The surface this binder covers is a largely nonpolar patch on an NHL repeat protein from the bacterium Pla133 (phylum Planctomycetes). Strands supply Thr111, Ile112, Phe114, Ala116, Val140, Thr142, Ile171, Leu175 and Ile177, with Glu176 a charged exception among them. Loops add a proline-rich stretch, Phe124 to Leu128, together with Ile135, Leu138, Ser173 and Gly174. The binder is a 64-residue minibinder with three helices. All residues named here with numbers above 100 belong to the target, and all those below 65 to the binder.

Target sequence: MHVAGFDTHNAFQITPSGLVTEIIDGTGDGAGNTLSNSRGVAVDGAGFVYVGGRFSSNAFRVCAPVEASEVVRLGAPPNPAAFLPGVTSGPVIGSIWDPVIDHTSFLPGATIDFLAVGAVASDFPSPLGTVLVGISPLSVVTSSPGTPLAVPIPVNWDIVGVTLPTQGGSIGSGLEIVLANALDITIGTF

Starting binder sequence: MSPEELAKLNDEVKRVVAGGDEDVTDEKLEKVIELLKGSDNPAAVMYRKAFEKVYELRQAARRQ

Predicted structure:
């Protein structure tokens, strides 16, 4: 539910649990387009909130808050559950998502940790473990073993609520690869 | 989610780069990447993409 504050020059989201969040204030877009005497709130089918300013003679498009998430998926046969959620942040716009691989549980001699990002989930058994992300397209990020994989999430409101499969793995000194679980992430605002 | 939106997100995430690692030699990486070329097996592709990324980052770091 959304409510405009006419005399307070703002608008709020109210969740079913009763949490109230200010989604826009009188500074408007922060770039000189101010909001005065907010009046009327509309929500489109994509979840964008539109707030009109009666005395500022303008309107703003605001994304409703979305909680980021990281959902573990082990595969069949299951991979080691060693690709762990972000240490300091989940996949939140404007943050660095920093998941970590606990390679000591499955490949103690690892020399590289990696994270693969795909467009679609998969479940393809292999000698390396189950491949849990589709390979076309596929992007890879690496880190020193045990160091979090630092993934900057852009400030981009169009990606809020997008879900992506990701999968961790480690590479040993003999170039052996062992795959860990997937984290199926949802890009959020908090 | 549309394929266009996935492509935009994929491009933005690709700008995220972890540093290279010293434990895998360039000669080994080149040989393994070459051996894995042409395979469409999903595990082989995952393997090759991980090594290609490591090799790419190491080459970039040596140039600047």
């Amino acid at each position: 539910m959304h409510v405009a504050g006419f005399d307070t020059h703002n608008a709020f989201q109210i969740t079913p649990s009763g949490l109230v969040t200010e989604i826009i204030d009188g500074t408007g877009d922060g770039a000189g387009n101010t909001l005065s005497n907010s009046r009327g709130v509309a929500v489109d089918g994509a979840g964008f909130v539109y707030v009109g300013g009666r005395f500022s003679s303008n309107a703003f498009r605001v994304c409703a808050p979305v909680e980021a998430s990281e959902v573990v998926r082990l595969g069949a046969p299951p991979n080691p559950a060693a690709f762990l959620p972000g240490v300091t942040s989940g996949p939140v716009i404007g943050s660095i998502w920093d998941p970590v691989i606990d390679h000591t549980s499955f490949l103690p001699g690892a020399t590289i940790d990696f994270l693969a990002v795909g467009a679609v989930a998969s479940d393809f058994p292999s000698p390396l473990g189950t491949v849990l992300v589709g390979i076309s397209p596929l992007s890879v990020v690496t880190s020193s073993p045990g160091t979090p994989l630092a993934v900057p999430i852009p400030v981009n409101w169009d990606i809020v609520g997008v879900t992506l499969p990701t999968q961790g793995g480690s590479i040993g000194s003999g170039l052996e690869i062992v795959l860990a679980n997937a984290l199926d992430i949802t890009i959020g605002t908090f | 989610m549309s394929p266009e939106e996935l492509a935009k997100l994929n491009d933005e995430v690709k700008r995220v780069v972890a540093g290279g690692d010293e434990d895998v030699t360039d000669e080994k990486l080149e040989k393994v990447i070459e051996l894995l070329k042409g395979s469409d097996n999903p595990a082989a592709v995952m393997y090759r993409k991980a090594f290609e990324k490591v090799y790419e980052l190491r080459q970039a770091a040596r140039r600047q």

The starting binder had no confidently predicted placement on the target, so its contacts could not be assigned. Every structure and every binding effect below, however plausible, was computed and not measured.

## Design 1: position 18

The replacement was alanine 18 to isoleucine, near the end of helix 1. With no reliable placement for the template, nothing can be said about what Ala18 touched.

The change was predicted to be neutral, and the template stayed as it was. Ile18 had no dependable placement either. The larger nonpolar side chain evidently did not help to fix the binder on the target, but no contacts exist to say why.

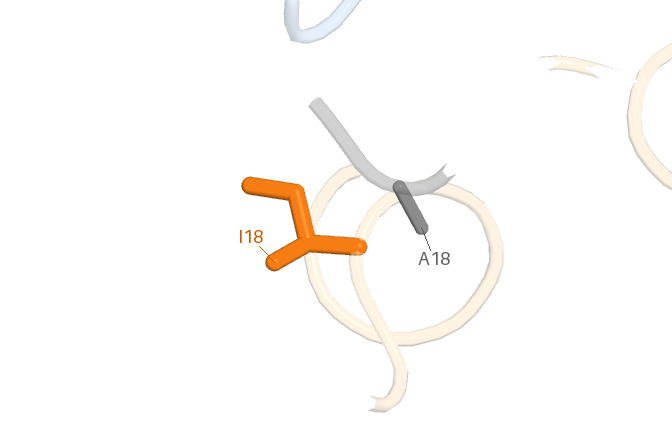
Alanine 18 to isoleucine, with the old side chain in gray and the new one in orange; no target residue (blue) is close enough to be drawn. These views use one predicted model apiece and draw its polar contacts as dashes; the discussion ignores those that don't recur across predictions.

## Design 2: position 50

Alanine 50 to asparagine put a polar amide in the middle of helix 3. The contacts of Ala50 were still unknown.

This replacement was expected to hurt binding, and it was not kept. The complex still lacked a confident arrangement, so the contacts do not explain the result. A polar group may simply suit a mostly nonpolar surface poorly.

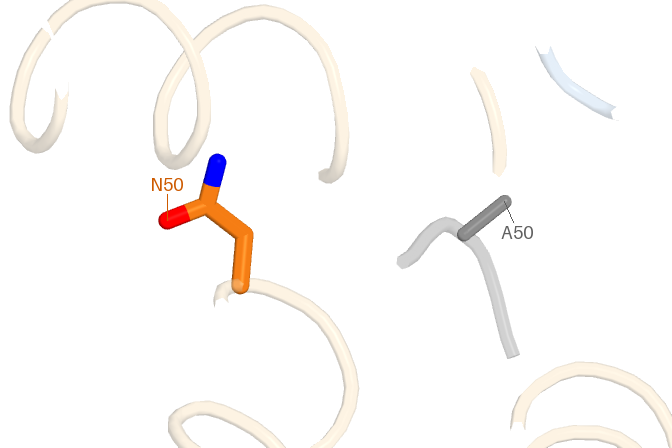
Alanine 50 to asparagine on helix 3; no target residue is close enough to be drawn.

## Design 3: position 46

Methionine 46 to tryptophan, also on helix 3, exchanged a flexible nonpolar side chain for a large, rigid aromatic one. What Met46 touched was again uncertain.

The design was predicted to impair binding, so the template did not change. Trp46 gained no trustworthy contacts. Its bulk may have been hard to accommodate, though that is only a guess without a reliable model.

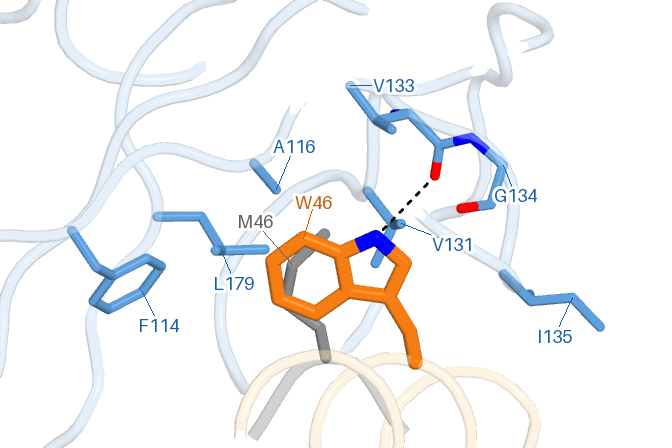
Methionine 46 to tryptophan, shown with target residues Phe114, Ala116, Val131, Val133, Gly134, Ile135 and Leu179.

## Design 4: position 3

Proline 3 to tyrosine changed the start of helix 1. Pro3 had no contacts that could be assigned.

The replacement was predicted to be beneficial, and it became the new template. Tyr3 now lay against the target's Ser126 and Pro127, in a complex that could be read with more confidence. An aromatic ring often sits well against proline, which probably accounts for part of the gain.

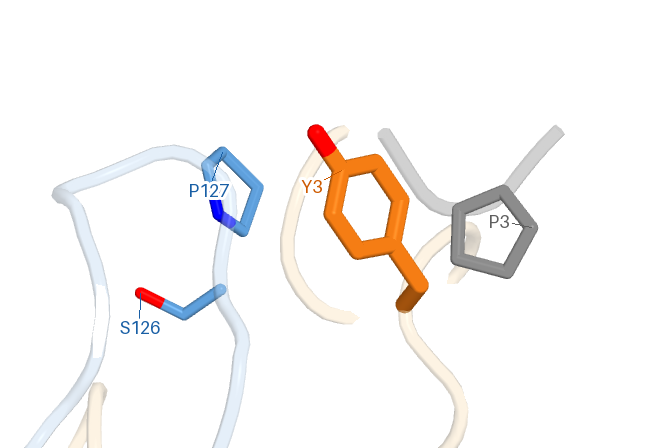
Proline 3 to tyrosine, shown with target residues Ser126 and Pro127.

## Design 5: position 41

Asparagine 41 to tyrosine changed the loop before helix 3. In the template, Asn41 rested against the target's Phe124.

Here the aromatic residue was expected to hurt, and Asn41 was retained. The confident placement was lost, leaving no reliable contacts for Tyr41. The larger side chain may not have fitted beside Phe124.

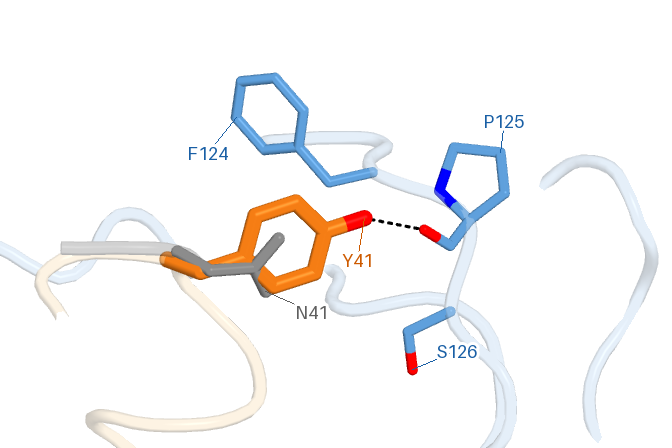
Asparagine 41 to tyrosine, shown with target residues Phe124, Pro125 and Ser126.

## Design 6: position 6

Leucine 6 to phenylalanine came one helical turn after Tyr3. Leu6 was already in contact with Ser126 and Pro127 of the target.

Binding was predicted to improve by a large margin, and Phe6 was carried forward. The new side chain met Pro127 and Leu128, giving up Ser126. A larger aromatic surface against two nonpolar residues is a likely reason.

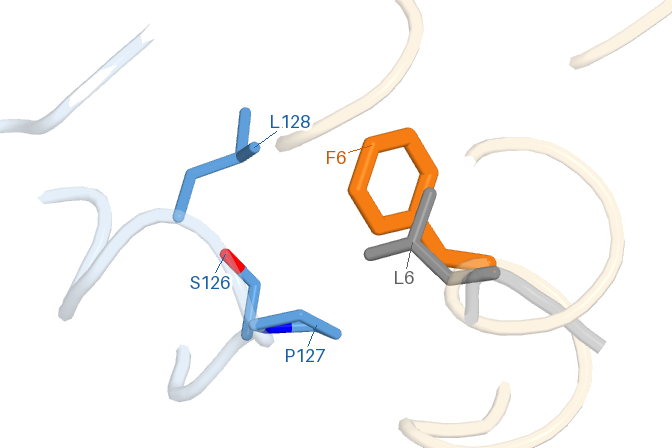
Leucine 6 to phenylalanine, shown with target residues Ser126, Pro127 and Leu128.

## Design 7: position 42

Proline 42 to aspartate altered the start of helix 3, where Pro42 pressed against the target's Phe124.

The change was predicted to be strongly deleterious, and proline was kept. Asp42 moved to Gly134 and Ile135, and its side chain formed a hydrogen bond to the backbone of Ile135. Elsewhere, Leu29 lost Leu175, Asn41 lost Phe124, and Met46 exchanged Leu138 for Phe114. One new hydrogen bond apparently did not repay putting a charge where a nonpolar contact had been.

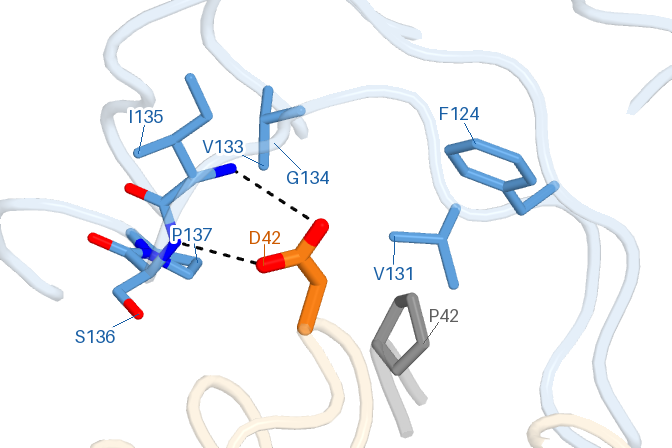
Proline 42 to aspartate, shown with target residues Phe124, Val131, Val133, Gly134, Ile135, Ser136 and Pro137.

## Design 8: positions 7, 10 and 46

Three leucines went in together: alanine 7 to leucine and asparagine 10 to leucine on helix 1, and methionine 46 to leucine on helix 3. Ala7 had only light contact with Pro127, and Asn10 with Pro127 and Leu128. Met46 was well placed against Ala116 and Leu138.

Together they were expected to hurt, and the template was unchanged. Leu7 and Leu10 did make firmer contact with the same target residues, while Leu46 shifted to Val131 and Leu179. However, Tyr3 lost Pro125, Leu29 lost Leu175 and Phe51 lost Ile177. The added bulk may have disturbed the neighbors, but the three effects cannot be separated.

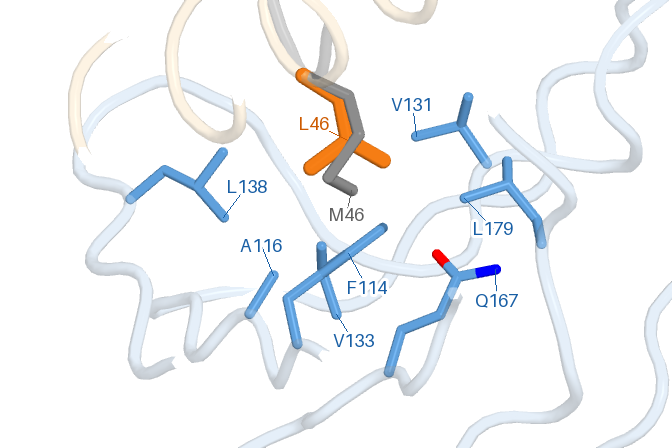
Methionine 46 to leucine, shown with target residues Phe114, Ala116, Val131, Val133, Leu138, Gln167 and Leu179.

## Design 9: positions 10, 32 and 53

This design combined asparagine 10 to tyrosine, valine 32 to phenylalanine and lysine 53 to tryptophan, one on each helix. Asn10 lightly touched Pro127 and Leu128, Val32 had no lasting target contact, and Lys53 lay along Val140 and Thr142.

The set was predicted to be strongly deleterious, and none of it was carried forward. No confident placement survived. Three large aromatic residues at once may have been too much to fit, but which one did the damage is unknown.

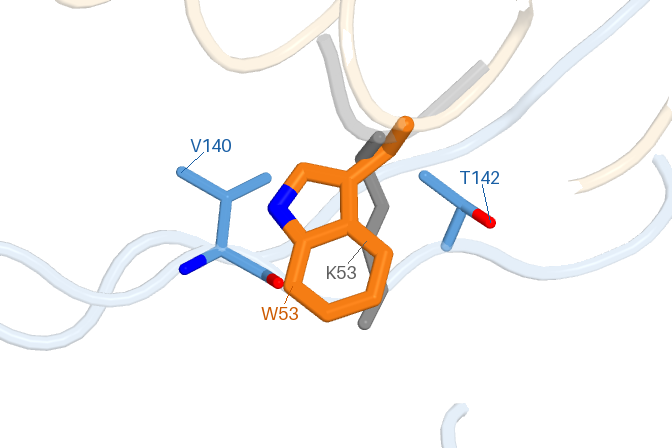
Lysine 53 to tryptophan, shown with target residues Val140 and Thr142.

## Design 10: positions 17, 22 and 50

Valine 17 to glycine, glutamate 22 to proline and alanine 50 to valine were made together. Val17, on helix 1, met Gly174 and Leu175. Glu22, in the following loop, had no steady target contact, and Ala50 only grazed Val140, Ile171 and Ile177.

Binding was predicted to improve, and all three replacements entered the template. Val50 gained firm contact with Phe114, Val140, Ile171 and Ile177, whereas Gly17 and Pro22 touched the target only lightly. Lys14 now reached Glu176, a pairing of opposite charges, and the side chain of Lys49 hydrogen-bonded to the backbone of Ile135. The extra nonpolar contact at position 50 is one possible reason, but the credit cannot be divided here.

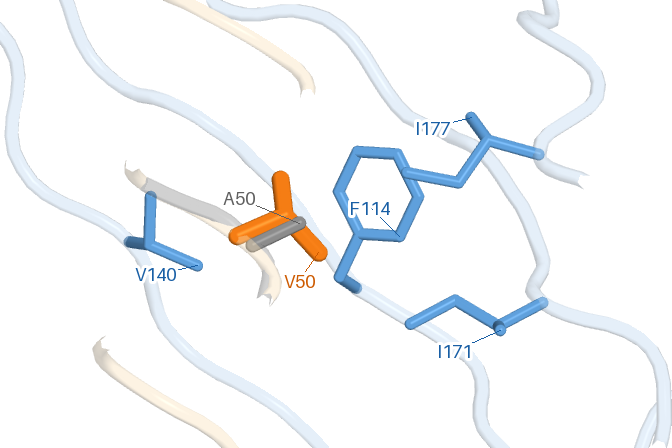
Alanine 50 to valine, shown with target residues Phe114, Val140, Ile171 and Ile177.

## Design 11: position 47

Tyrosine 47 to serine replaced an aromatic side chain on helix 3 with a small polar one. Tyr47 had been in contact with Leu128 and Ile177.

The replacement was predicted to be beneficial, and Ser47 was kept. Ser47 itself only brushed the same two target residues. Val24 gained Ser173, while Phe51 lost Ile171. Those contacts do not explain the gain; relief of crowding around the ring is a possibility.

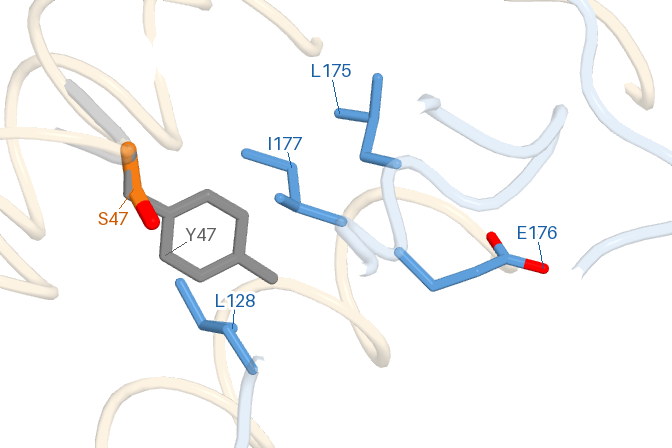
Tyrosine 47 to serine, shown with target residues Leu128, Leu175, Glu176 and Ile177.

## Design 12: position 3 again

Tyrosine 3 to alanine removed the ring introduced earlier, which by now touched Pro125, Ser126 and Pro127.

It was predicted to impair binding, so Tyr3 remained. Ala3 had no steady contact with the target. The likely reason is plain: a methyl group is too small to replace the ring's contact with the prolines.

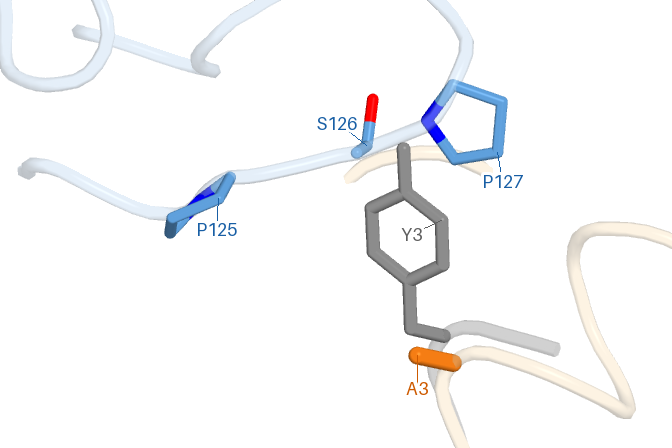
Tyrosine 3 to alanine, shown with target residues Pro125, Ser126 and Pro127.

## Design 13: position 13

Valine 13 to phenylalanine enlarged a helix 1 residue that had only slight contact with Gly174 and Leu175.

A large loss of binding was predicted, and valine was retained. Phe13 touched the same two residues no more firmly than before. Val24 lost Ser173, Val32 lost Leu175 and Asn41 lost Phe124. The larger side chain probably crowded its surroundings without earning any contact of its own.

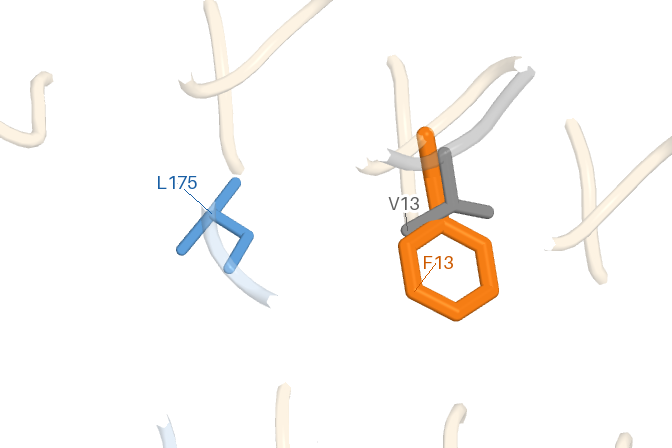
Valine 13 to phenylalanine, shown with target residue Leu175.

## Design 14: position 53

Lysine 53 to alanine shortened a helix 3 side chain that lay against Val140.

The effect was predicted to be neutral, and lysine stayed in the template. Ala53 still met Val140, although Lys49 lost its hydrogen bond to Ile135 and Leu57 lost Thr142. The length and charge of Lys53 therefore seem to matter little.

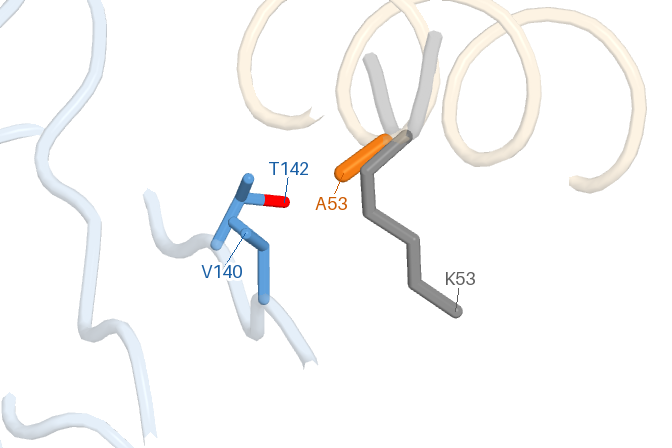
Lysine 53 to alanine, shown with target residues Val140 and Thr142.

## Design 15: position 50 again

Valine 50 to alanine reversed one of the three replacements from design 10. Val50 was touching Phe114, Val140, Ile171 and Ile177.

This too was predicted to be neutral, and valine was left in place. Ala50 kept only Phe114, but Phe51 regained Ile171 and Lys53 regained Thr142, while Lys49 and Leu57 lost their contacts with Ile135 and Thr142. Contacts gained nearby may have offset those lost. Val50 alone therefore gives no clear account of the earlier improvement.

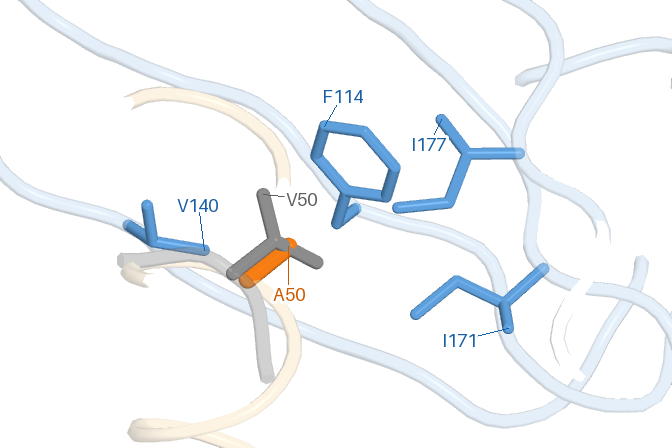
Valine 50 to alanine, shown with target residues Phe114, Val140, Ile171 and Ile177.

## Design 16: positions 10, 13 and 43

Asparagine 10 to tyrosine and valine 13 to threonine on helix 1 were joined by alanine 43 to asparagine on helix 3. Asn10 grazed Leu128, Val13 grazed Gly174 and Leu175, and Ala43 sat firmly on Leu128.

The combination was expected to hurt badly, and the template did not change. No reliable placement remained. Adding polarity at positions 13 and 43 may have weakened nonpolar contacts, but the three contributions cannot be told apart.

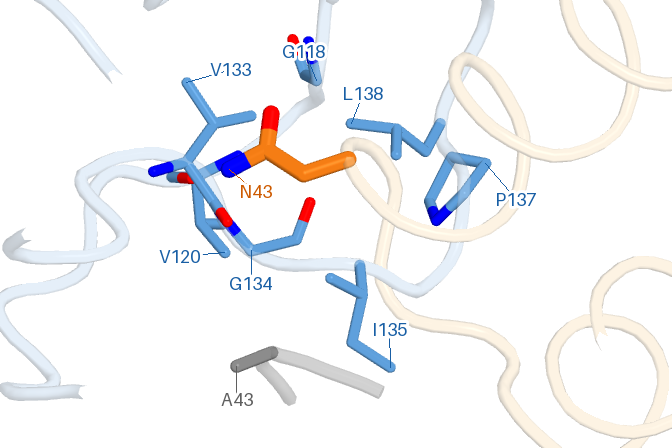
Alanine 43 to asparagine, shown with target residues Gly118, Val120, Val133, Gly134, Ile135, Pro137 and Leu138.

## Design 17: positions 7, 17 and 46

Alanine 7 to isoleucine, glycine 17 to aspartate and methionine 46 to alanine were introduced together. Ala7 contacted Pro127, Gly17 lightly touched Ser173, Gly174 and Leu175, and Met46 held Ala116 and Leu138.

Binding was predicted to be severely impaired, and all three were dropped. The confident placement disappeared. Losing the methionine's nonpolar reach and adding a charge at position 17 are both plausible causes, but neither was tested alone.

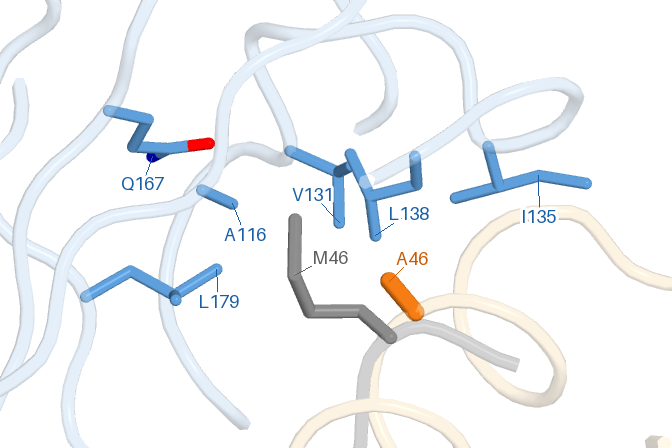
Methionine 46 to alanine, shown with target residues Ala116, Val131, Ile135, Leu138, Gln167 and Leu179.

## What this target wants from a binder

The best design was the template set by tyrosine 47 to serine. It also carries Tyr3, Phe6, Gly17, Pro22 and Val50. It was predicted to be far better than the starting binder, with a confident interface.

Final binder sequence: MSYEEFAKLNDEVKRVGAGGDPDVTDEKLEKVIELLKGSDNPAAVMSRKVFEKVYELRQAARRQ

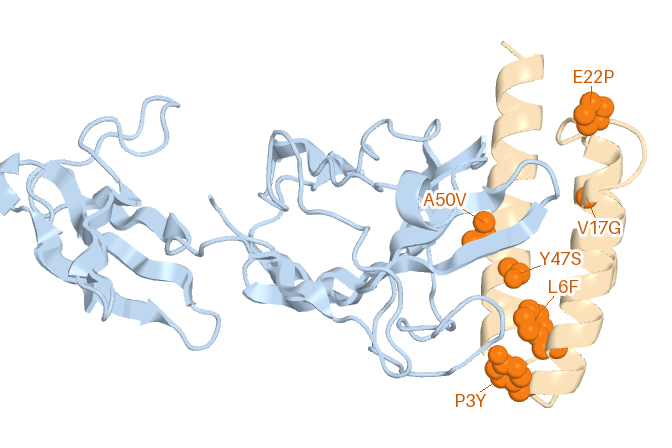
The whole final complex, with the target in pale blue, the binder in pale orange, and the side chains that differ from the start as orange spheres.

The predictions favor aromatic side chains at the start of helix 1, facing the target's proline-rich loop. Tyr3 has the firmest support, since adding it helped and removing it hurt; Phe6 gave a large gain on its own. At the start of helix 3, they favor keeping Asn41 and Pro42 against Phe124, avoiding a tyrosine at 41 and a charge at 42.

Further along helix 3, a nonpolar residue is favored at position 50, where alanine and valine came out alike and asparagine looked worse, though that was judged before a reliable model existed. Methionine is the best choice seen at 46: tryptophan alone was unfavorable, while leucine and alanine failed only in company. Serine is preferred to tyrosine at 47, and position 53 tolerates lysine or alanine.

Size calls for care on the rest of helix 1. Phenylalanine at 13 was strongly unfavorable, and larger residues at 7 and 10 appeared only in combinations that did poorly. Gly17 and Pro22 came with an improvement, but their separate value remains open.